The starting design was a 74-residue, three-helix minibinder that lay with its first and third helices against 3,4-dihydroxy-2-butanone 4-phosphate synthase from Methanothermobacter thermautotrophicus. All structures and binding changes described here are computational predictions, not experimental observations.

Target sequence: MEIVIMIQEALKALRRGEIVLVFDADNRERETDMIVAAEKIKPEHIRIMRNDAGGLICVPVSWENSEKLGIPYMTDIMEEASGRYPVLGKLSPHDIPYDEKSAFSITVNHRKTFTGITDNDRALTIGELAGICRDDRHESFGDLFRSPGHVTLLRAADGHVLRRGGHTEMSIALMEMAGLTGVAVCCEMMDDRTGNSLSTEDAMKYAREHDLIFMSGAELIESYMEFRS

Starting binder sequence: KEKRKMTKEELEDIISYINMRLKELLGAYGVTLDELLSGGDSESVEKVREQLEDLLRRILKIVKRNYIIDDDDN

Structure prediction before any mutation:
């Protein structure tokens, strides 16, 4: 059977705690991300992402959860601090080719982690973050976590993926459609041989070999359009 | 399930998505909006046109499937 992307199969996979692959075929540097629900995270997911994807393991947080946690965009932190540290103003990302606002927020570790970087520690940090969001315990965030850390949070934009179609917002749209907590885990797939993003063809091959769902960003966003209707 | 009228917000969301994809297509092929609208025949302009038409066709299919469309203008 060909790995044919159907939104319903992707949502079932996410609910089971499986990784799904989403590729963005709309630009000059095609990228495929591994995505899994943060509330389903296991150390095995971290191991797979660091070994088989190799990109930066990040945690998209929905706009609503981001507001409740109080996490800011990193660029806003840097702007506010630039009066004291002028170089932060000079580092402004005004020249990003796609005119895209950075989704980067702060980095965190859960206070129960040891080093924070291991598969077990990152899974602990991510799972506990998803847990406080799922259970509406956002006020505990500052007591349970510390910053900086080894888990990079991404803040999804206000609104939805139709207004900003970045991989951060696509990850959160998947969580919403699946009925899962608005916290995801993503990691870009890299090509070990070239040092660039893994090709769409090779990402599709990986999906077939590992029985994973593979879908396009366009399919995801168009499914979300129908979901909201 | 049952169709309903599209809200103003939903229409604006769809238009925003179309605009976003148009900008990405123009950027990907190095085509300006003026070149696209002028009816140019370069390979790049033709590819942008084809992909834009396909995008619009897919969106219209979703809209017709999910919303009441009043074609009588009254």
């Amino acid at each position: 059977m060909e790995i044919v992307i159907m939104i319903q199969e992707a949502l079932k996979a996410l609910r089971r705690g499986e990784i799904v692959l989403v590729f963005d075929a709309d630009n000059r540097e095609r990228e495929t991300d591994m995505i899994v629900a943060a509330e389903k995270i296991k150390p095995e997911h971290i191991r797979i992402m660091r070994n088989d994807a190799g990109g930066l393991i990040c945690v998209p947080v929905s706009w609503e959860n981001s507001e409740k946690l109080g996490i800011p965009y990193m660029t806003d932190i840097m702007e506010e601090a630039s009066g004291r540290y002028p170089v932060l103003g000079k580092l402004s990302p005004h020249d990003i080719p796609y005119d895209e606002k950075s989704a980067f927020s702060i980095t965190v570790n859960h206070r129960k982690t040891f080093t924070g970087i291991t598969d077990n520690d990152r899974a602990l940090t991510i799972g506990e973050l998803a847990g406080i969001c799922r259970d509406d315990r956002h006020e505990s965030f500052g007591d349970l976590f510390r910053s900086p850390g080894h888990v990079t949070l991404l803040r999804a934009a206000d609104g939805h993926v139709l207004r900003r179609g970045g991989h951060t917002e696509m990850s959160i749209a998947l969580m919403e459609m699946a009925g899962l907590t608005g916290v995801a885990v993503c990691c870009e797939m890299m090509d070990d041989r070239t040092g660039n993003s893994l090709s769409t063809e090779d990402a599709m091959k990986y999906a077939r070999e590992h029985d994973l769902i593979f879908m396009s960003g366009a399919e995801l966003i168009e499914s979300y359009m129908e979901f909201r209707s | 399930k049952e169709k309903r009228k599209m809200t103003k917000e939903e229409l604006e969301d769809i238009i925003s998505y179309i605009n976003m994809r148009l900008k990405e297509l123009l950027g990907a092929y190095g085509v300006t909006l003026d070149e696209l609208l002028s009816g140019g025949d370069s390979e790049s302009v033709e590819k942008v046109r084809e992909q834009l038409e396909d995008l619009l066709r897919r969106i219209l299919k979703i809209v017709k499937r999910n919303y009441i469309i009043d074609d009588d203008d009254n």

On binder helix 1, Tyr17 rested against target Leu162, Ile221 and Met225 and hydrogen-bonded to target Glu222. Asp13 formed salt bridges with target Arg163 and Arg228, Arg21 paired with target Asp26, and Met20 lay against target Arg164 and Gly165. Binder Ile14, Ile59 and Ile62 gathered around Met225 in the target's last helix. On binder helix 3, Arg58 and Arg65 paired with target Glu222 and Glu226 respectively, while Asn66 and the adjoining loop residue Tyr67 reached target Ser229.

Each round mutated the template, meaning the best binder so far, and was judged against it.

In round 1, Ser16Gln, Arg21Trp and Ile62Asn were predicted to strongly disfavor complex formation, and the binder could no longer be placed reliably. Tryptophan removed the charge that had paired with target Asp26, and asparagine put a polar amide where isoleucine had packed against target Glu222, Met225 and Glu226. Either loss could have mattered, as could enlarging Ser16 beside target Leu162.

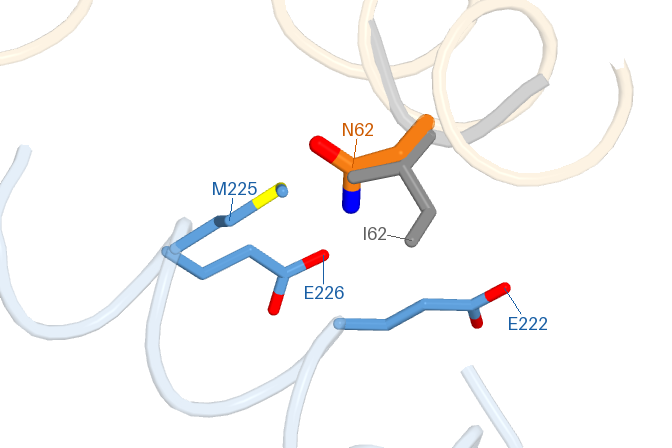
Ile62Asn near target Glu222, Met225 and Glu226, with the old binder overlaid on the new pose, the old side chain gray, the new one orange and target residues blue. The close-ups each come from a single predicted structure, whose polar contacts are dashed; the description keeps to bonds found in a majority of the models.

Round 2 put Asp13Ala and Gly27Asp on the binder, and predicted binding fell far below the template's, with no dependable pose. Alanine could not keep the salt bridges to target Arg163 and Arg228. Gly27 had made no lasting contact, so position 13 was the likelier cause, though the two were not separated.

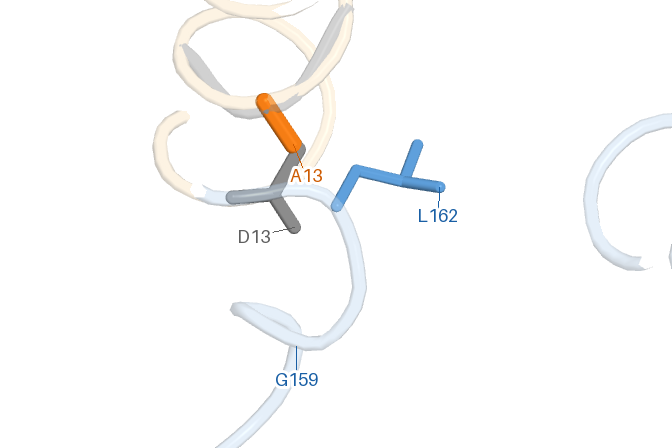
Asp13Ala near target Gly159 and Leu162, with the old binder overlaid on the new pose.

Round 3 combined Ala28Asn, Ser38Ala, Ser44Gly and Leu60Ala, and the computed result was essentially no change from the template. Asn28 gained a hydrogen bond to the backbone of target Asp26, while Ile59 lost its contact with target Met225. The other three mutated positions engaged the target neither before nor after.

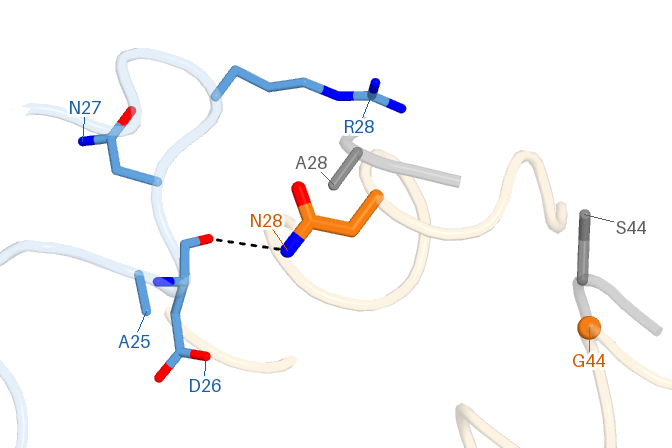
Ala28Asn and Ser44Gly, shown with target Asp26, Asn27 and Arg28.

In round 4, Arg4Lys, Asn19Asp and Lys64Arg seemed to leave modelled complex formation unaffected. Lys4 settled against target Ser229, which arginine had only grazed, and positions 19 and 64 stayed out of the interface. Binder Glu9 gained a salt bridge to target Arg228, but Ile59 again slipped off target Met225.

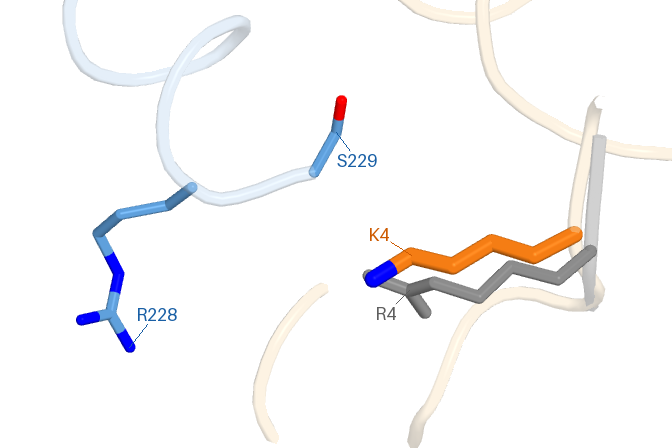
Arg4Lys beside target Arg228 and Ser229.

With Glu24Gln and Gly27Lys in round 5, predicted binding stayed flat. Neutral Gln24 packed against target Asp26, which the like-charged glutamate had scarcely reached. Lys27 hydrogen-bonded to the backbone of target Pro97 and leaned on target Tyr98. These contacts were chemically sensible, yet brought no evident benefit.

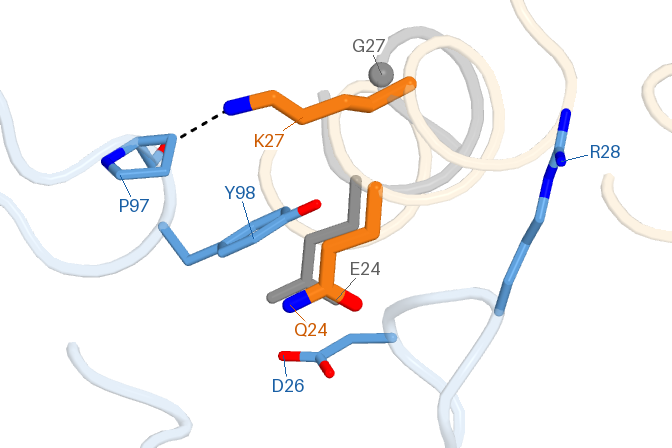
Glu24Gln and Gly27Lys with target Asp26, Arg28, Pro97 and Tyr98.

Round 6, Leu11Ala, Glu24Asn and Ile59Thr, amounted to no real change in the prediction. Asn24 hydrogen-bonded to target Arg28, and threonine, branched like isoleucine, kept position 59 against target Met225. Position 11 remained out of contact. Elsewhere Ile14 lost target Met225 and Ile62 lost target Glu226, perhaps offsetting the gains.

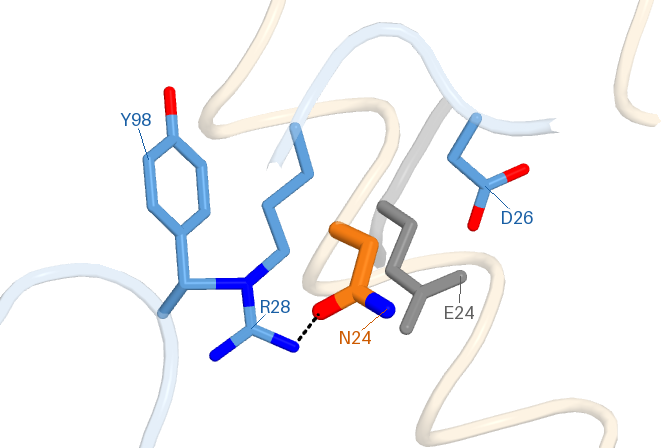
Glu24Asn with target Asp26, Arg28 and Tyr98.

In round 7, Met20Ser and Ile62Asn were computed to disfavor the complex heavily, leaving no trustworthy pose. Serine offered much less surface than methionine to target Arg164 and Gly165. Both variants carrying Asn62 had now fared very badly, suggesting that the patch around target Met225 needed a nonpolar partner there, although neither isolated the mutation.

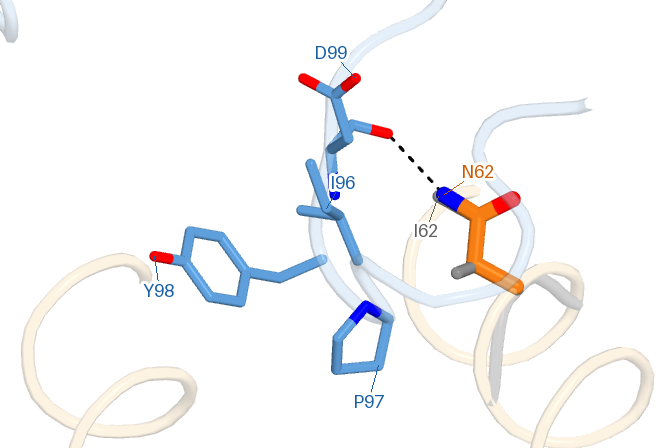
Ile62Asn with target Ile96, Pro97, Tyr98 and Asp99, the old binder overlaid on the new pose.

Round 8 brought Asp13Asn and Ser16Leu, and predicted binding went down, with the binder's placement uncertain. Asparagine kept aspartate's shape but lacked the charge that had attracted target Arg163 and Arg228. Together with round 2, this pointed to a need for an acid at position 13, though Leu16 might also have crowded the loop that serine had just brushed.

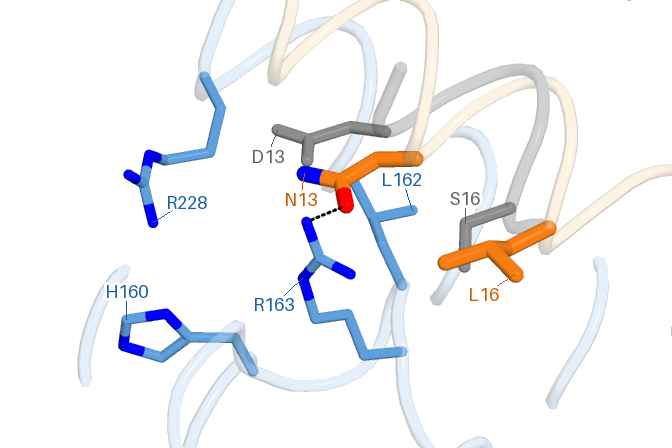
Asp13Asn and Ser16Leu with target His160, Leu162, Arg163 and Arg228.

Round 9, Tyr17Val with Arg21Asn, was a large predicted regression and gave no reliable pose. Valine had neither the ring that had spanned target Leu162, Ile221 and Met225 nor a hydroxyl for target Glu222. Asparagine also gave up the salt bridge to target Asp26, but the tyrosine's broad contact was plausibly the greater loss.

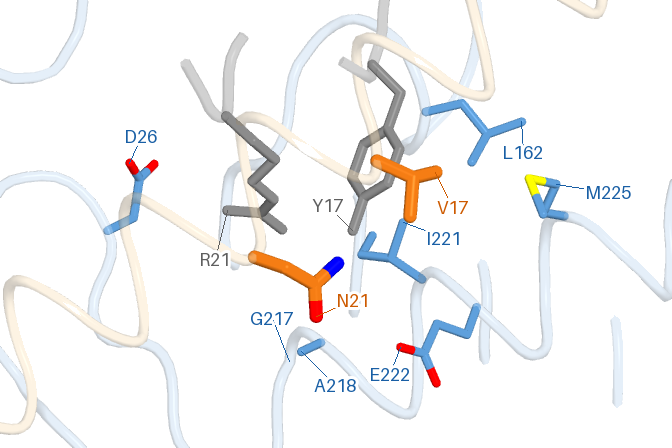
Tyr17Val and Arg21Asn with target Asp26, Leu162, Ile221, Glu222 and Met225.

In round 10, Glu9Leu and Arg58His appeared to sharply disfavor complex formation in the model, and no convincing pose emerged. Glu9 had only skimmed target Arg163, whereas Arg58 had both packed and formed a salt bridge with target Glu222. Histidine, shorter and mostly uncharged, probably could not fill that role.

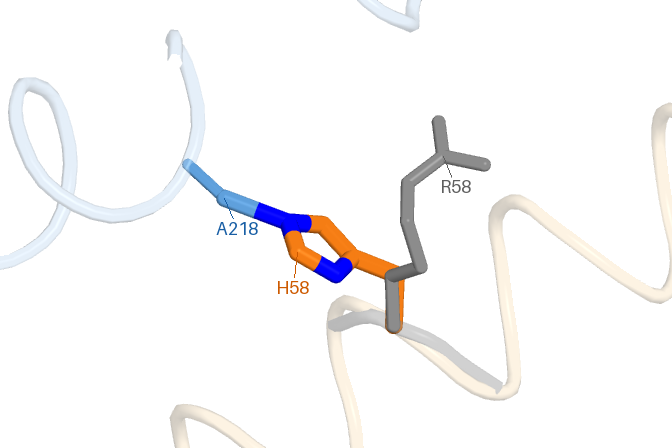
Arg58His near target Ala218, with the old binder overlaid on the new pose.

Round 11 introduced Arg4Lys, Glu24Asn and Gly27Lys, and predicted binding rose slightly. Lys4 lay against target Ser229, Asn24 hydrogen-bonded to target Asp26, and Lys27 reached the backbone of target Pro97, all from positions with little or no previous contact. Replacing an acid with a hydrogen-bond donor beside an aspartate may have helped, but each mutation had already appeared in a neutral round, so none could take the credit alone. This variant became the template.

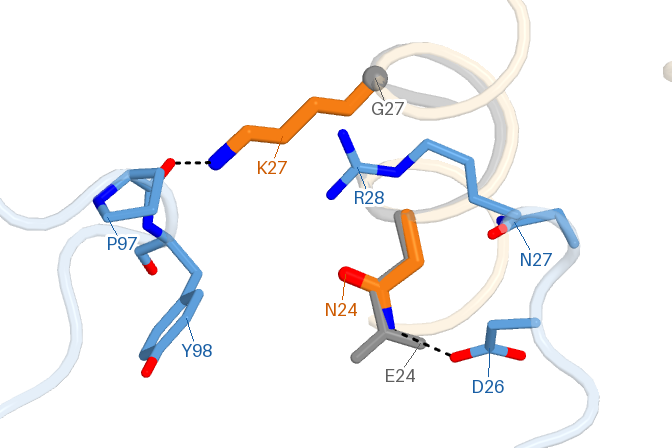
Glu24Asn and Gly27Lys with target Asp26, Arg28, Pro97 and Tyr98.

Round 12 combined Met20Tyr, Arg21Gln, Gly40Ser and Arg65Lys, a computed regression from the new template. Tyr20 traded packing against target Gly165 for a hydrogen bond to target Asp26. Gln21 made no lasting contact, where arginine had bridged target Asp26 and Glu222. Since Lys65 kept the salt bridge to target Glu226 and position 40 stayed uninvolved, the cost probably arose at 20 or 21.

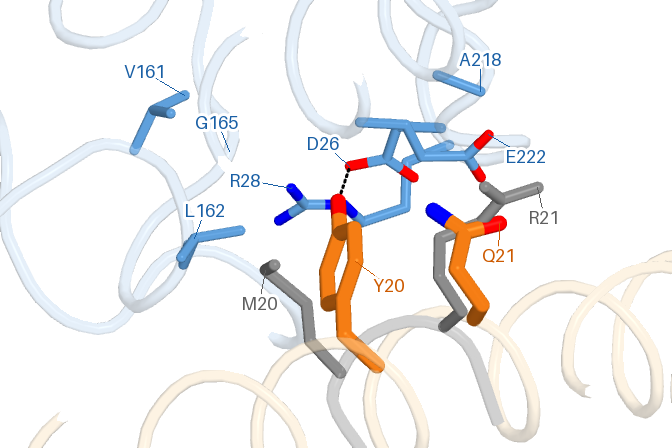
Met20Tyr and Arg21Gln with target Asp26, Leu162, Gly165 and Glu222.

In round 13, Ser38Ala and Ile59Val left predicted complex formation much as it was. Val59 touched target Met225, which isoleucine had not steadily done in this template, and position 38 stayed off the interface. As with threonine earlier, a smaller branched side chain seemed acceptable at 59.

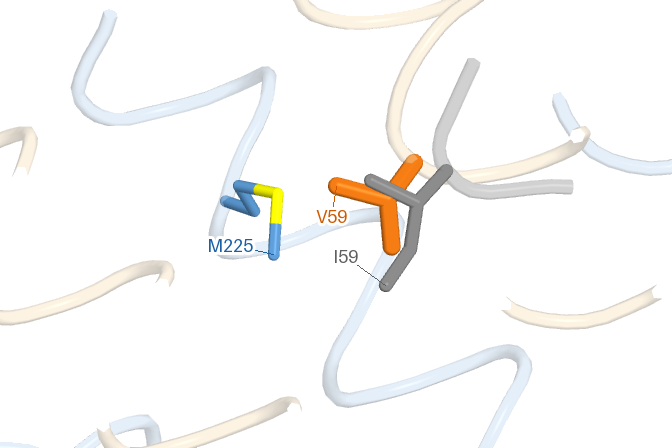
Ile59Val beside target Met225.

With Glu10Gln and Asn24Gly in round 14, predicted binding went up. Gln10 only grazed target Arg228 and Ser229, as glutamate had. Gly24 gave up the hydrogen bond and packing with target Asp26, and Lys4 came off target Ser229, so the contacts did not explain the gain. Both mutations were carried into the template.

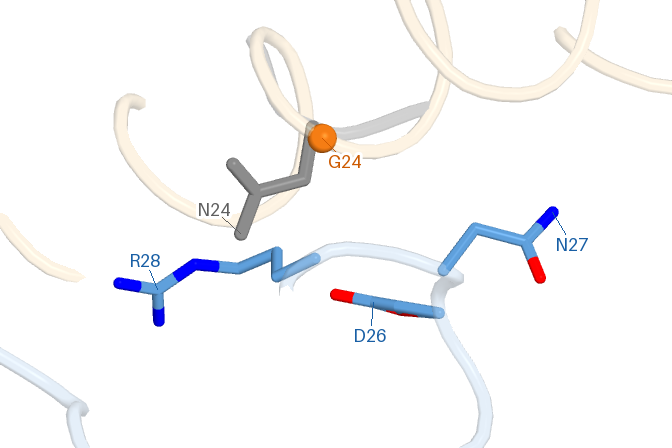
Asn24Gly with target Asp26, Asn27 and Arg28.

Round 15, comprising Gly24Ser, Ala28Lys, Gly40Ser and Ile59Val, produced no appreciable computed change. Ser24 added a hydrogen bond to the backbone of target Asp26. Lys28 kept alanine's contact with target Asn27 but came close to the like charge of target Arg30, and Arg21 lost its bridge to target Glu222. These effects may have cancelled, while positions 40 and 59 behaved as before.

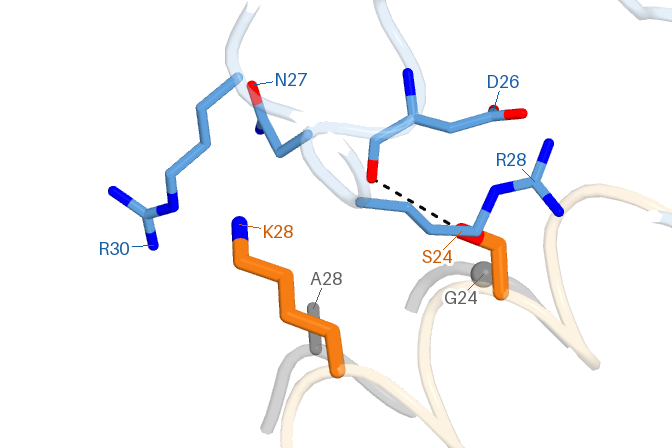
Ala28Lys and Gly24Ser with target Asp26, Asn27, Arg28 and Arg30.

In round 16, Gly24Ser, Asp34Glu, Leu55Ala and Leu60Ala seemed neither to favor nor to disfavor the modelled complex. Ser24 bonded to the backbone of target Asp26 and Asn27, but Tyr17 lost its hold on target Glu222 and Met20 left target Gly165. Ala55 shed leucine's faint contact with target Glu222, and positions 34 and 60 remained outside the interface.

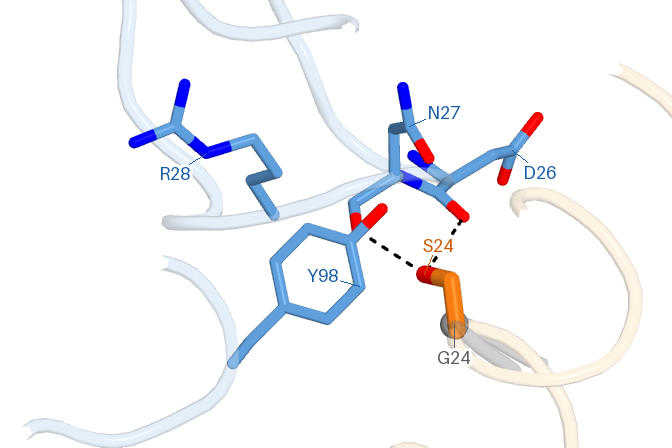
Gly24Ser with target Asp26, Asn27, Arg28 and Tyr98.

Round 17 placed Ile15Glu and Asp34Glu on the binder, and predicted binding dipped slightly. Neither position engaged the target before or after, so direct contacts offered little explanation. Since Asp34Glu had been tolerated in round 16, the new charge at 15 may have unsettled the binder's own packing.

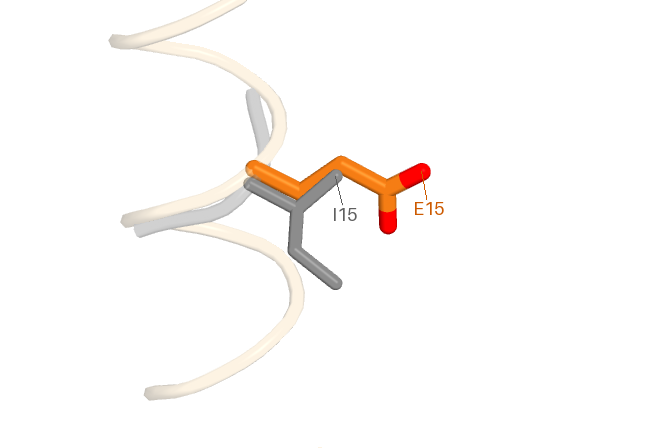
Ile15Glu, with no target residue near enough to be drawn.

Round 18 combined Arg21Tyr, Gly24Ser, Ala28Lys and Ile69Leu, a predicted improvement on the template. Ser24 again packed against target Asp26 and bonded to its backbone. Tyr21 gave up the salt bridges to target Asp26 and Glu222 and merely brushed target Ala218, position 28 lost its contact with target Asn27, and position 69 still made none. Ser24 and Lys28 had brought no net gain in round 15, so Tyr21, Leu69 or the combination may have been responsible, though the contacts did not show how. All four were kept.

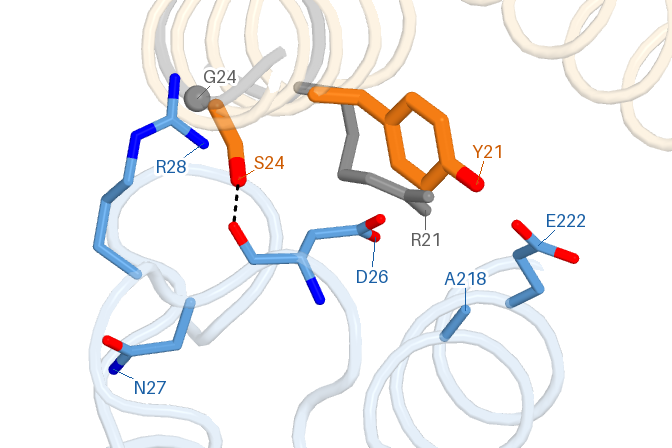
Arg21Tyr and Gly24Ser with target Asp26, Asn27, Ala218 and Glu222.

The round 18 design was the best overall, predicted to bind far better than the start, with moderate confidence in its modelled interface. It differed from the start by Arg4Lys, Glu10Gln, Arg21Tyr, Glu24Ser, Gly27Lys, Ala28Lys and Ile69Leu.

Final binder sequence: KEKKKMTKEQLEDIISYINMYLKSLLKKYGVTLDELLSGGDSESVEKVREQLEDLLRRILKIVKRNYILDDDDN

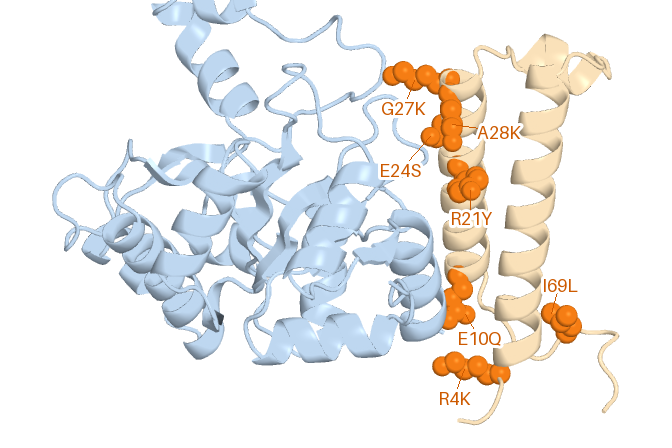
The final complex, with the target pale blue, the binder pale orange and side chains that differ from the start as orange spheres.

For this target, the predictions favored a nonpolar center flanked by complementary charges. The center comprised an aromatic Tyr17 across target Leu162, Ile221 and Met225, with branched side chains at binder positions 14, 59 and 62 around that methionine; position 59 also tolerated valine or threonine. The flanks carried an acid at 13 for target Arg163, arginine at 58 for target Glu222, and a positive charge at 65 for target Glu226. Met20 covered the loop around target Arg164, and Asn66 hydrogen-bonded to target Glu226 and Ser229.

Near target Asp26, the favored designs had a small, neutral residue at binder position 24, and the salt bridge from position 21 was dispensable in the design that put tyrosine there. The predictions argued against variants that neutralized Asp13, shrank Tyr17, replaced Met20 or Arg58, or made Ile62 polar, although each of those mutations came with others. Extra contacts at the rim often left predicted binding unchanged, so the safer course was to preserve the center and its charge pairs while varying the edges.